User: A tyrosine on one strand of my target meets my nanobody's CDR1, CDR3 and framework all at once. The target is a cyclophilin-like domain-containing protein from Bacillota.

Target: MKITVGDYELLATFEDNPSARAFQELLAQGPLTVSMEDYGGFEKVGPLGTTLTRSDTSITTQPGDVILYQGNQITIYYGTNSWTFTRLAKIDDPTDLQAKLGEGTVQVTFSLA

Starting nanobody: DVQLVESGGGLVQAGGSLRLSCAASGFTFSDYNMYWGRQAPGKGREWVSGINAISGYTAYASSVKGRFTISRDNAKNTLYLQMNNLKPEDTALYYCAKDYEPGGGGGAYWGQGTQVTVSS

Predicted complex (target, then binder):
């Protein structure tokens, strides 16, 4: 998967679960752009625009985790949070991720590479 | 009903310190991440600091890192913000916030705020 934000292109590896497969199928129909905003200083969050099946497990997030929250929101963690989440993917190189994502509301495009 | 009541704001000289408190009720405080936000005149509300319910992990806006310290006392249902080395640009209405749901990201409840004014 490729994540495009501002001038950055970030590569991510899909997880092996039914939710990640559903997200791959969604992206096979074309790139998805999400308006994502900061939440709490831990994550970027935005509406997926559809509902995917959930594969929730107990997760402590790491920078680069791409999370499906409640089936209908997509998040990119640059901080740590612990809850029951569905991990869709991991950004391969999370170096300076918060800075690369930028501040405030940003447009993030998800695509098959 | 969820209630978040901030206190401890006031007028302080630049370089001074204040400690804000947020008294919480109407929910199981220890289950939720808690946050401080602020809104300066003519500007949008911004996140200042957050603290995890489970891990105790803390995050800060770059503008306050090293000067502000978030903490919580679960026995007293109280959130704190220690603000040191205050600057005029820290002047704002400071809000306590709680997640709608424990997972974060789904929106927040905000208190009424406490005013902090830093004179030069």
């Amino acid at each position: 998967m490729k994540i495009t934000v501002g001038d950055y292109e970030l590569l991510a590896t899909f997880e092996d679960n039914p939710s990640a497969r559903a997200f791959q199928e969604l992206l096979a129909q074309g790139p998805l752009t999400v308006s994502m905003e900061d939440y709490g200083g831990f994550e970027k969050v935005g509406p997926l625009g559809t509902t995917l099946t959930r594969s929730d497990t107990s997760i402590t997030t790491q920078p680069g985790d791409v999370i499906l929250y409640q089936g209908n929101q997509i998040t990119i963690y640059y901080g740590t949070n612990s809850w029951t989440f569905t991990r869709l993917a991991k950004i391969d190189d999370p170096t300076d991720l918060q800075a690369k994502l930028g501040e405030g509301t940003v447009q993030v495009t998800f695509s098959l590479a | 009903d969820v209630q978040l009541v901030e206190s401890g704001g006031g007028l302080v000289q630049a370089g001074g310190s204040l400690r804000l408190s947020c008294a919480a009720s109407g929910f199981t405080f220890s289950d939720y991440n808690m946050y401080w936000g602020r809104q300066a005149p003519g500007k949008g509300r911004e996140w200042v600091s957050g603290i995890n319910a489970i891990s105790g992990y803390t995050a800060y806006a770059s503008s306050v890192k090293g000067r502000f310290t978030i903490s919580r006392d679960n026995a007293k249902n109280t959130l704190y913000l220690q603000m040191n080395n205050l600057k005029p640009e820290d002047t704002a209405l400071y809000y306590c916030a709680k997640d709608y749901e424990p997972g974060g990201g789904g929106g927040a409840y905000w208190g009424q705020g406490t005013q902090v004014t830093v004179s030069s």

What surrounds that tyrosine?

Expert: It is Y39, numbering each chain sequentially rather than by an antibody scheme. Binder Y35 and W47 lie against it and target G40, CDR2 covers target F42, and the glycine-rich CDR3 reaches target Y69, Q70 and W83. All structures and binding effects here are computed predictions, not measurements.

User: Binder E101 in CDR3 hydrogen-bonds to target Q70. Does E101H cost us any binding?

Expert: Yes, the predicted loss is large, so the starting design stays. The variant has no reliable placement on the target. Histidine may lack the reach or charge that suits glutamate here.

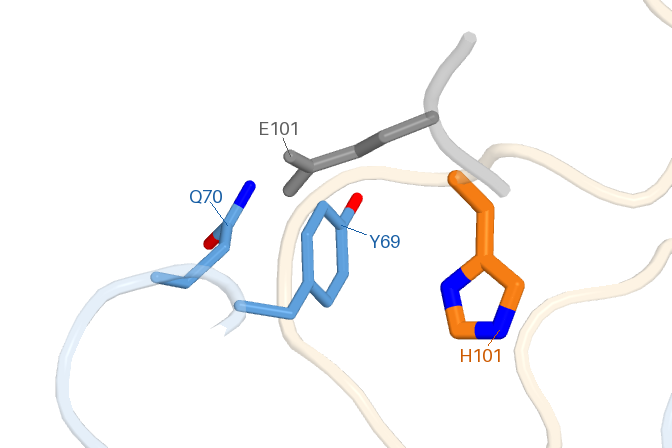
E101H is overlaid on the earlier pose near target Y69 and Q70, with the old side chain gray, the new one orange and target residues blue. Throughout, dashed lines are the polar contacts of just the one model drawn; some don't hold up in repeat predictions, and the text doesn't count them.

User: Binder A59 in CDR2 touches target F42, and the G105 backbone in CDR3 hydrogen-bonds to target E43. Tell me if A59Q with G105P compromises binding.

Expert: It doesn't; predicted binding strengthens, and both carry forward. Q59 still touches F42, while P105 nestles against target Y39, E43, V45 and Y69. Binder P102 gains a backbone hydrogen bond to target W83, though G104 loses its bond to Y69. Proline may fill space and stiffen the loop, but neither mutation is tested alone.

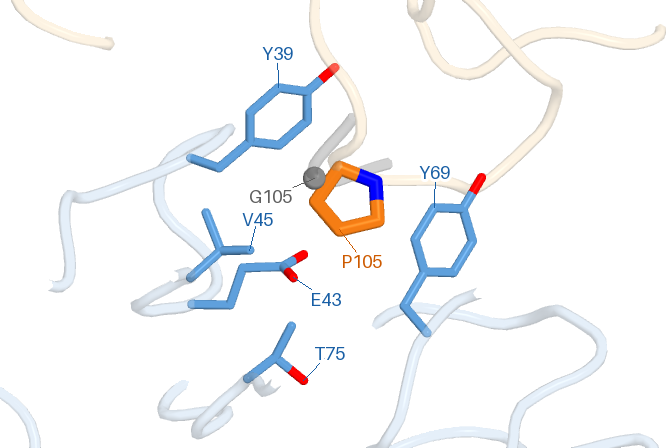
G105P is shown with target Y39, E43, V45 and Y69.

User: Binder N52 in CDR2 now hydrogen-bonds to target N81. Hypothetically, would N52T make binding worse or better?

Expert: Better, by prediction, and it is kept. T52 rests against target F42 and N81, and binder Y57 gains contact with target T60. Threonine's methyl group probably suits this aromatic neighbourhood better than an amide does.

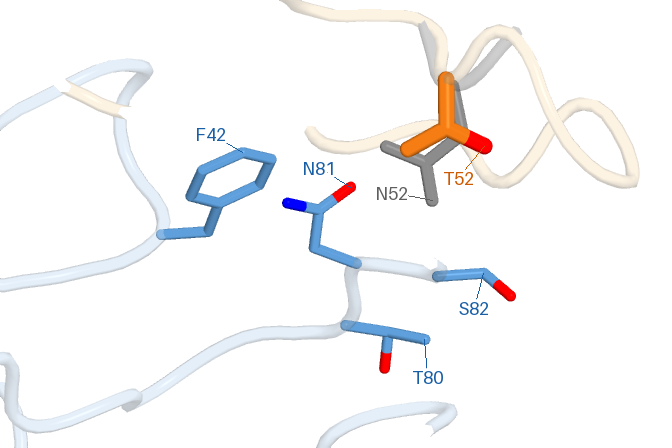
N52T is shown with target F42, T80, N81 and S82.

User: Binder E101 still bonds to target Q70. Should E101H on this background bind worse than the best design so far?

Expert: Yes, far worse in the prediction, so E101 stays. Again no dependable pose emerges, suggesting that the gains elsewhere cannot cover for this swap.

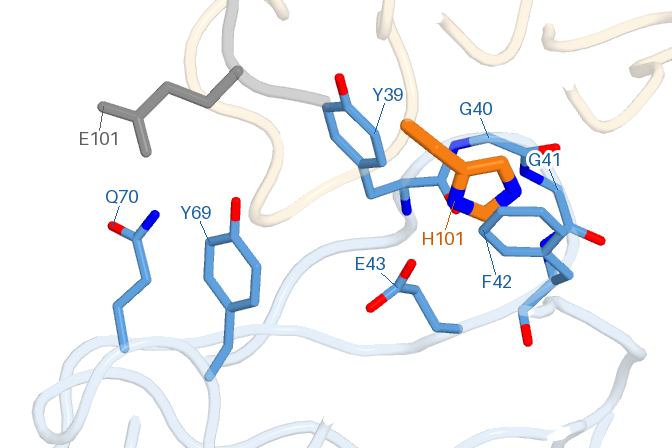
E101H is overlaid on the earlier pose near target Y39, Y69 and Q70.

User: Binder Y35 in CDR1 lies against target Y39, G40 and F42, and the G107 backbone in CDR3 bonds to Y39. Tell me what Y35Q with G107I does to affinity.

Expert: It lowers predicted affinity sharply, and both are dropped. The complex is too uncertain to show new contacts. Losing the aromatic ring or crowding the loop could each be responsible.

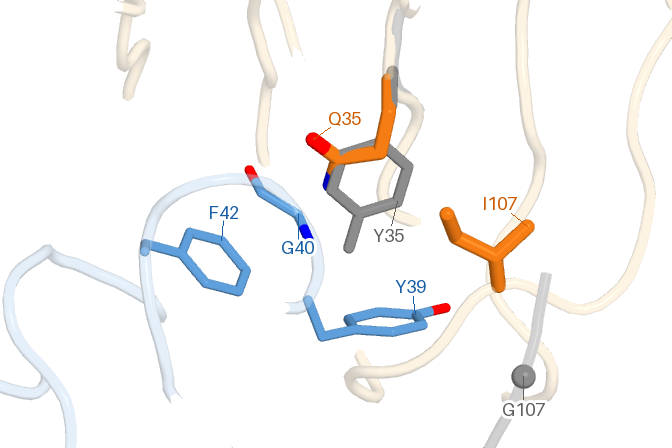
Y35Q and G107I are overlaid on the earlier pose near target Y39, G40 and F42.

User: Binder G104 in CDR3 only grazes target Y39 and Y69. State whether G104D is favourable or unfavourable.

Expert: Strongly unfavourable, as modelled, so glycine stays. No convincing binding arrangement appears. Despite its light contact, this position may need glycine's small size or backbone freedom.

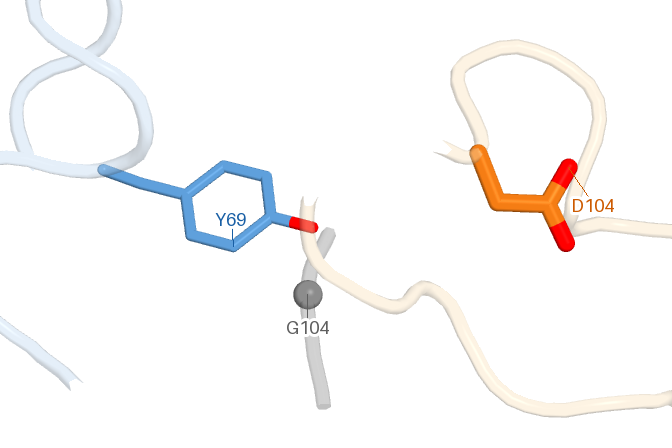
G104D is overlaid on the earlier pose beside target Y69.

User: Binder Q59 touches target G41 and F42, D99 in CDR3 touches and hydrogen-bonds to target Y39, and E101 bonds to target Q70. Do Q59A, D99P and E101H together cost us binding?

Expert: Yes, much predicted binding is lost, and the set is rejected. A59 keeps the same neighbours, but P99 makes no lasting contact, H101 leans on target Y69 in place of the Q70 bond, and binder P105 leaves Y39. The lost hydrogen bonds are a plausible cause, especially as E101H is damaging alone.

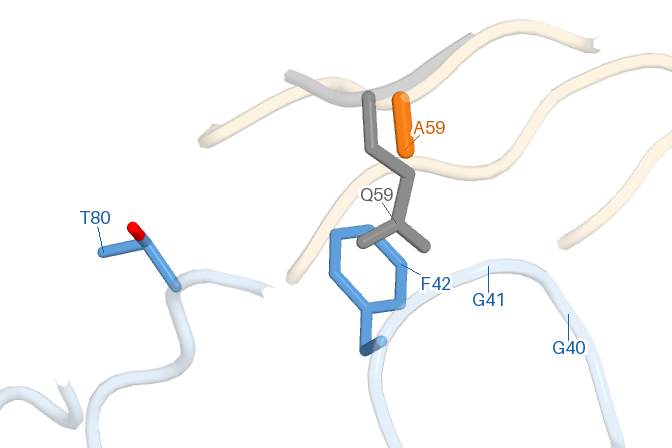
Q59A is shown with target G40, G41, F42 and T80.

User: Near binder E101 and its bond to target Q70, the G103 backbone bonds to target N81. Tell me if E101Q with G103D compromises binding.

Expert: Yes, severely in the prediction, and neither is kept. There is no trustworthy pose to inspect. Shifting the negative charge along the loop or restricting its backbone might explain the loss.

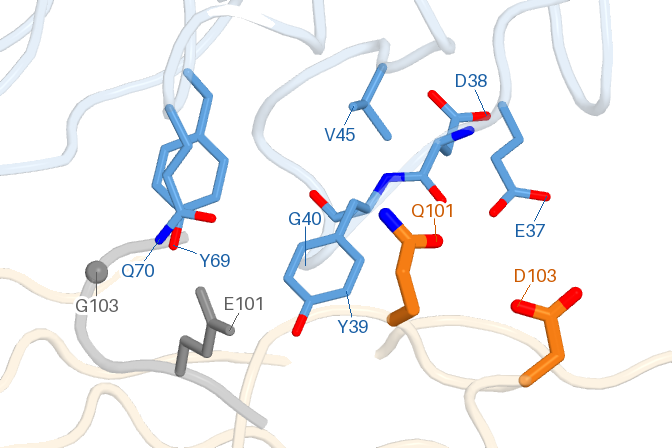
E101Q and G103D are overlaid on the earlier pose near target Y39, Y69 and Q70.

User: Would D99P alone, replacing the binder aspartate that bonds to target Y39, make binding worse or better?

Expert: Much worse, as computed, so it is not adopted. P99 only brushes Y39, and binder I54 and P102 lose a contact and a hydrogen bond, respectively, with target W83. New bonds from binder S62 to target E103 and binder E101 to target Y69 apparently fail to compensate.

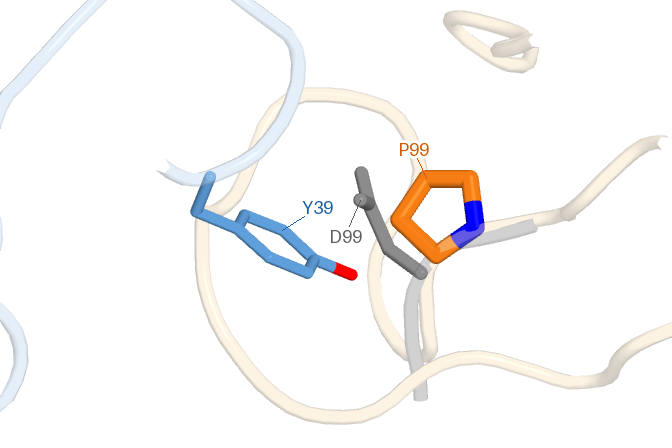
D99P is shown beside target Y39.

User: Binder Y35 covers target Y39, G40 and F42, while the G103 backbone bonds to target N81. Should Y35V with G103E bind worse than the best design so far?

Expert: Yes, it is expected to bind far worse, and both are discarded. The nanobody finds no clear position. Valine may be too short to replace the ring, or glutamate may disturb the loop.

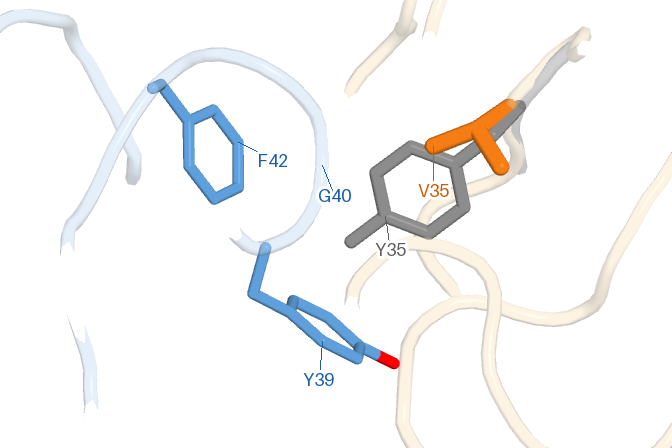
Y35V is overlaid on the earlier pose near target Y39, G40 and F42.

User: Binder Q59 touches target G41 and F42, D99 bonds to target Y39, and A108 in CDR3 rests on that same tyrosine. Tell me what Q59A, D99P and A108V do to affinity.

Expert: They raise predicted affinity, and all three carry forward. A59 keeps its neighbours, while P99 and V108 only skim Y39. Hydrogen bonds appear from binder G50, Y60 and S62 to target G40, Q98 and E103, respectively, although binder P102 and G107 lose their backbone bonds.

The nanobody may be settling differently, with more help from its framework. D99P is harmful alone, so its effect appears to depend on one or both accompanying mutations.

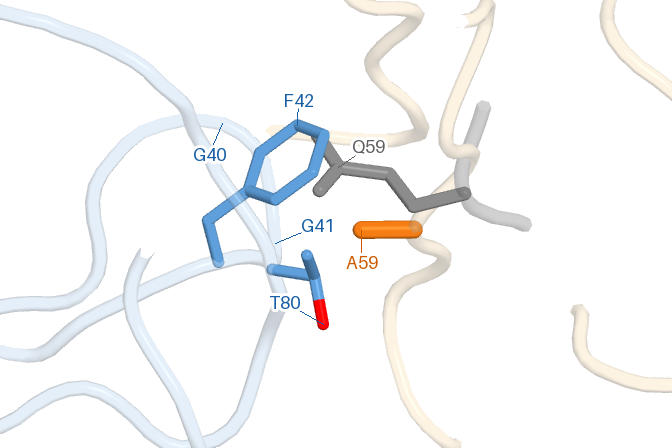
Q59A is shown near target G40, G41, F42 and T80.

User: Binder P102 rests on target W83, G104 grazes target Y39, Y69, W83 and F85, and P105 sits against Y39, Y69 and F85. State whether P102G, G104P and P105A together are favourable or unfavourable.

Expert: Very unfavourable in the prediction, and none is kept. No credible pose results. Rearranging glycines and prolines probably reshapes the loop that fits these aromatic rings.

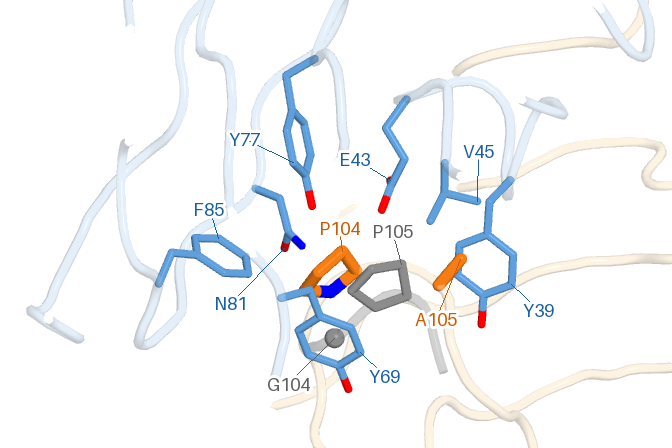
P105A and G104P are shown with target Y39, Y69, Y77 and F85.

User: In binder CDR2, G50 bonds backbone to backbone with target G40 and Y57 touches target T80, while G104 in CDR3 skims the target's aromatic rings. Do G50A, Y57F and G104N cost us anything?

Expert: Yes, predicted binding falls, so the set is dropped. A50 trades the G40 bond for contact with target F42, F57 stays on T80, and N104 bonds to target Y69 and touches W83. Binder Y35, W47 and T52 lose packing against target Y39, D38 and N81, respectively, which may outweigh the gains in CDR3.

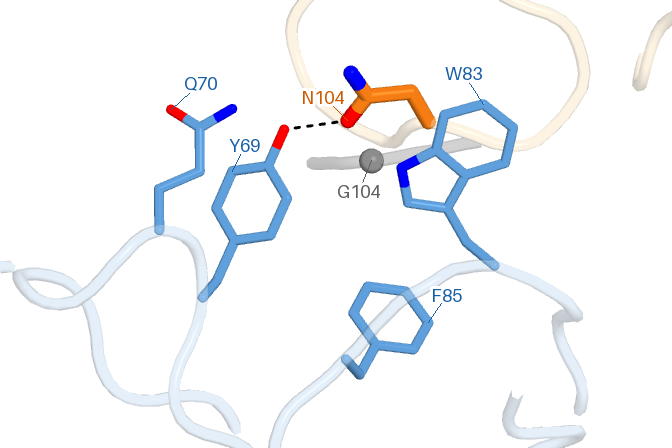
G104N is shown with target Y69, Q70, W83 and F85.

User: Tell me if G104P alone compromises binding, given how lightly that binder glycine touches target Y39, Y69, W83 and F85.

Expert: Yes, modelled binding suffers badly, and G104 stays. The pose is unresolved even with both nearby prolines retained. Proline may forbid a backbone shape that glycine allows.

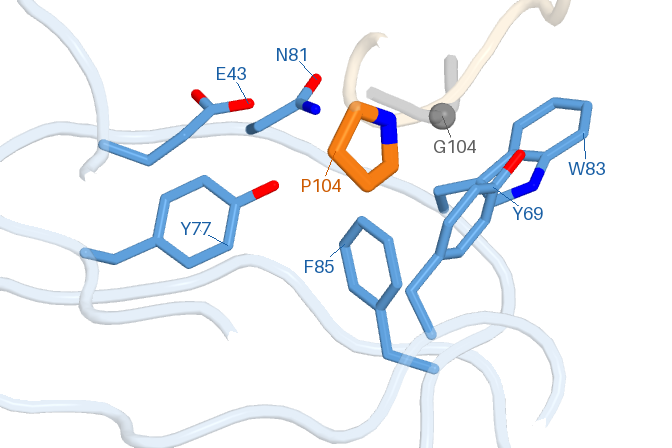
G104P is shown with target Y69, N81, W83 and F85.

User: Binder Y57 touches target T80, and P105 lies against target Y39, Y69 and F85. Would Y57F with P105S make binding worse or better?

Expert: Neither; predicted binding is about the same, and the best design so far stands. F57 keeps the T80 contact. S105 still touches Y39 and Y69, and hydrogen-bonds to target E43, Y77 and, through its backbone, Y69. These polar bonds may substitute for proline's shape and rigidity.

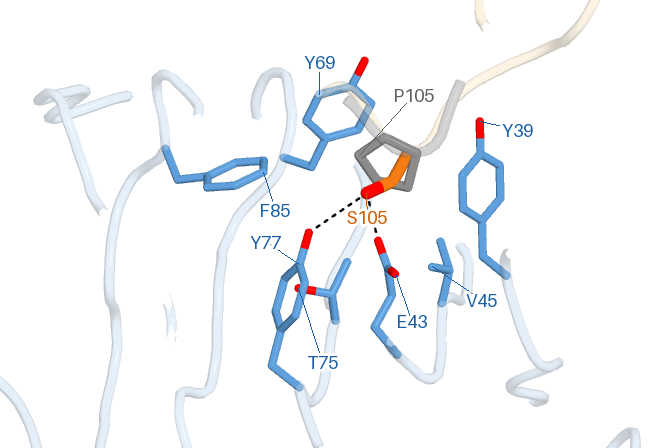
P105S is shown with target Y39, E43, Y69 and Y77.

User: Binder G104 still just brushes target Y39, Y69, W83 and F85. Should G104W bind worse than the best design so far?

Expert: Yes, far worse by prediction, and it is rejected. W104 reaches W83, but binder E101 loses its bonds to target Y69 and Q70, and framework K65 loses its bond to target Q98. The bulky ring probably displaces its surroundings.

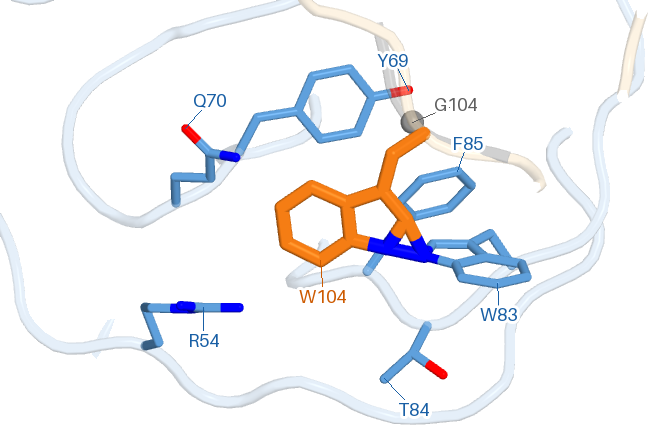
G104W is shown with target Y69, Q70, W83 and F85.

User: Binder Y35 covers target Y39, G40 and F42, and A59 touches target G41 and F42. Tell me what Y35G with A59I does to affinity.

Expert: It greatly lowers predicted affinity, so neither is kept. G35 has no stable contact, while I59 additionally reaches target Y78. Binder G50 loses its bond to target G40, and T52 and I54 lose contact with target N81 and S82. A cavity at 35 or crowding at 59 could be shifting CDR2.

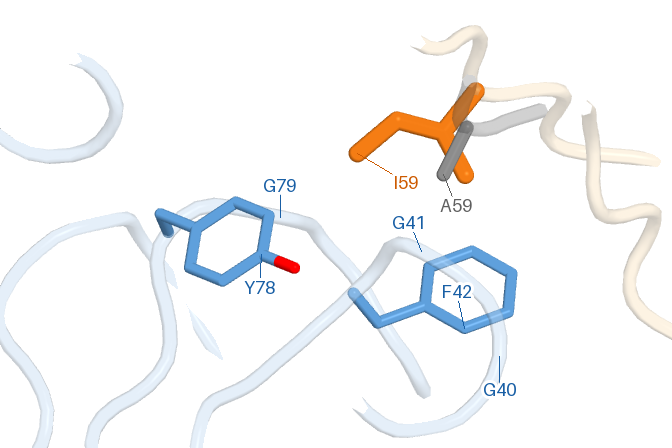
A59I is shown with target G41, F42 and Y78.

User: Which design is best overall?

Expert: The one carrying N52T, D99P, G105P and A108V, with position 59 back to alanine. It is predicted to bind far better than the start, with a confidently modelled interface.

Final nanobody: DVQLVESGGGLVQAGGSLRLSCAASGFTFSDYNMYWGRQAPGKGREWVSGITAISGYTAYASSVKGRFTISRDNAKNTLYLQMNNLKPEDTALYYCAKPYEPGGPGGVYWGQGTQVTVSS

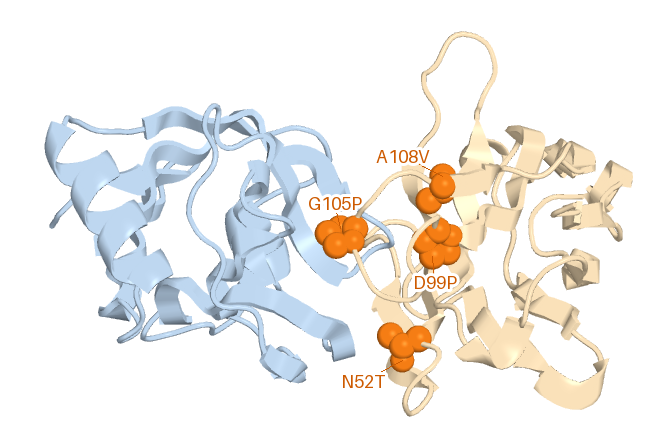
The final complex is shown with the target pale blue, the binder pale orange and side chains that differ from the start as orange spheres.

User: What does this target want from a binder?

Expert: The predictions favor aromatic cover over target Y39 and G40, supplied by binder Y35 and W47. Every trial replacing Y35 fares much worse, though always alongside another mutation, and W47 is untested. Around target G40 and F42, they favor compact binder residues: threonine at 52, probably glycine at 50, and alanine at 59, where glutamine also fits. Framework Y60, S62 and K65 add hydrogen bonds to target Q98 and E103.

In CDR3, they favor glutamate at 101 for target Y69 and Q70, and retain proline at 102 against target W83. Position 105 suits proline among the target's aromatic rings, or apparently serine with hydrogen bonds. Proline at 99 is favored only in the company of A59 and V108.

They argue against histidine at 101, against replacing G104 and, less certainly, against acidic residues at 103. A glycine that makes little contact is not necessarily spare room for a larger side chain.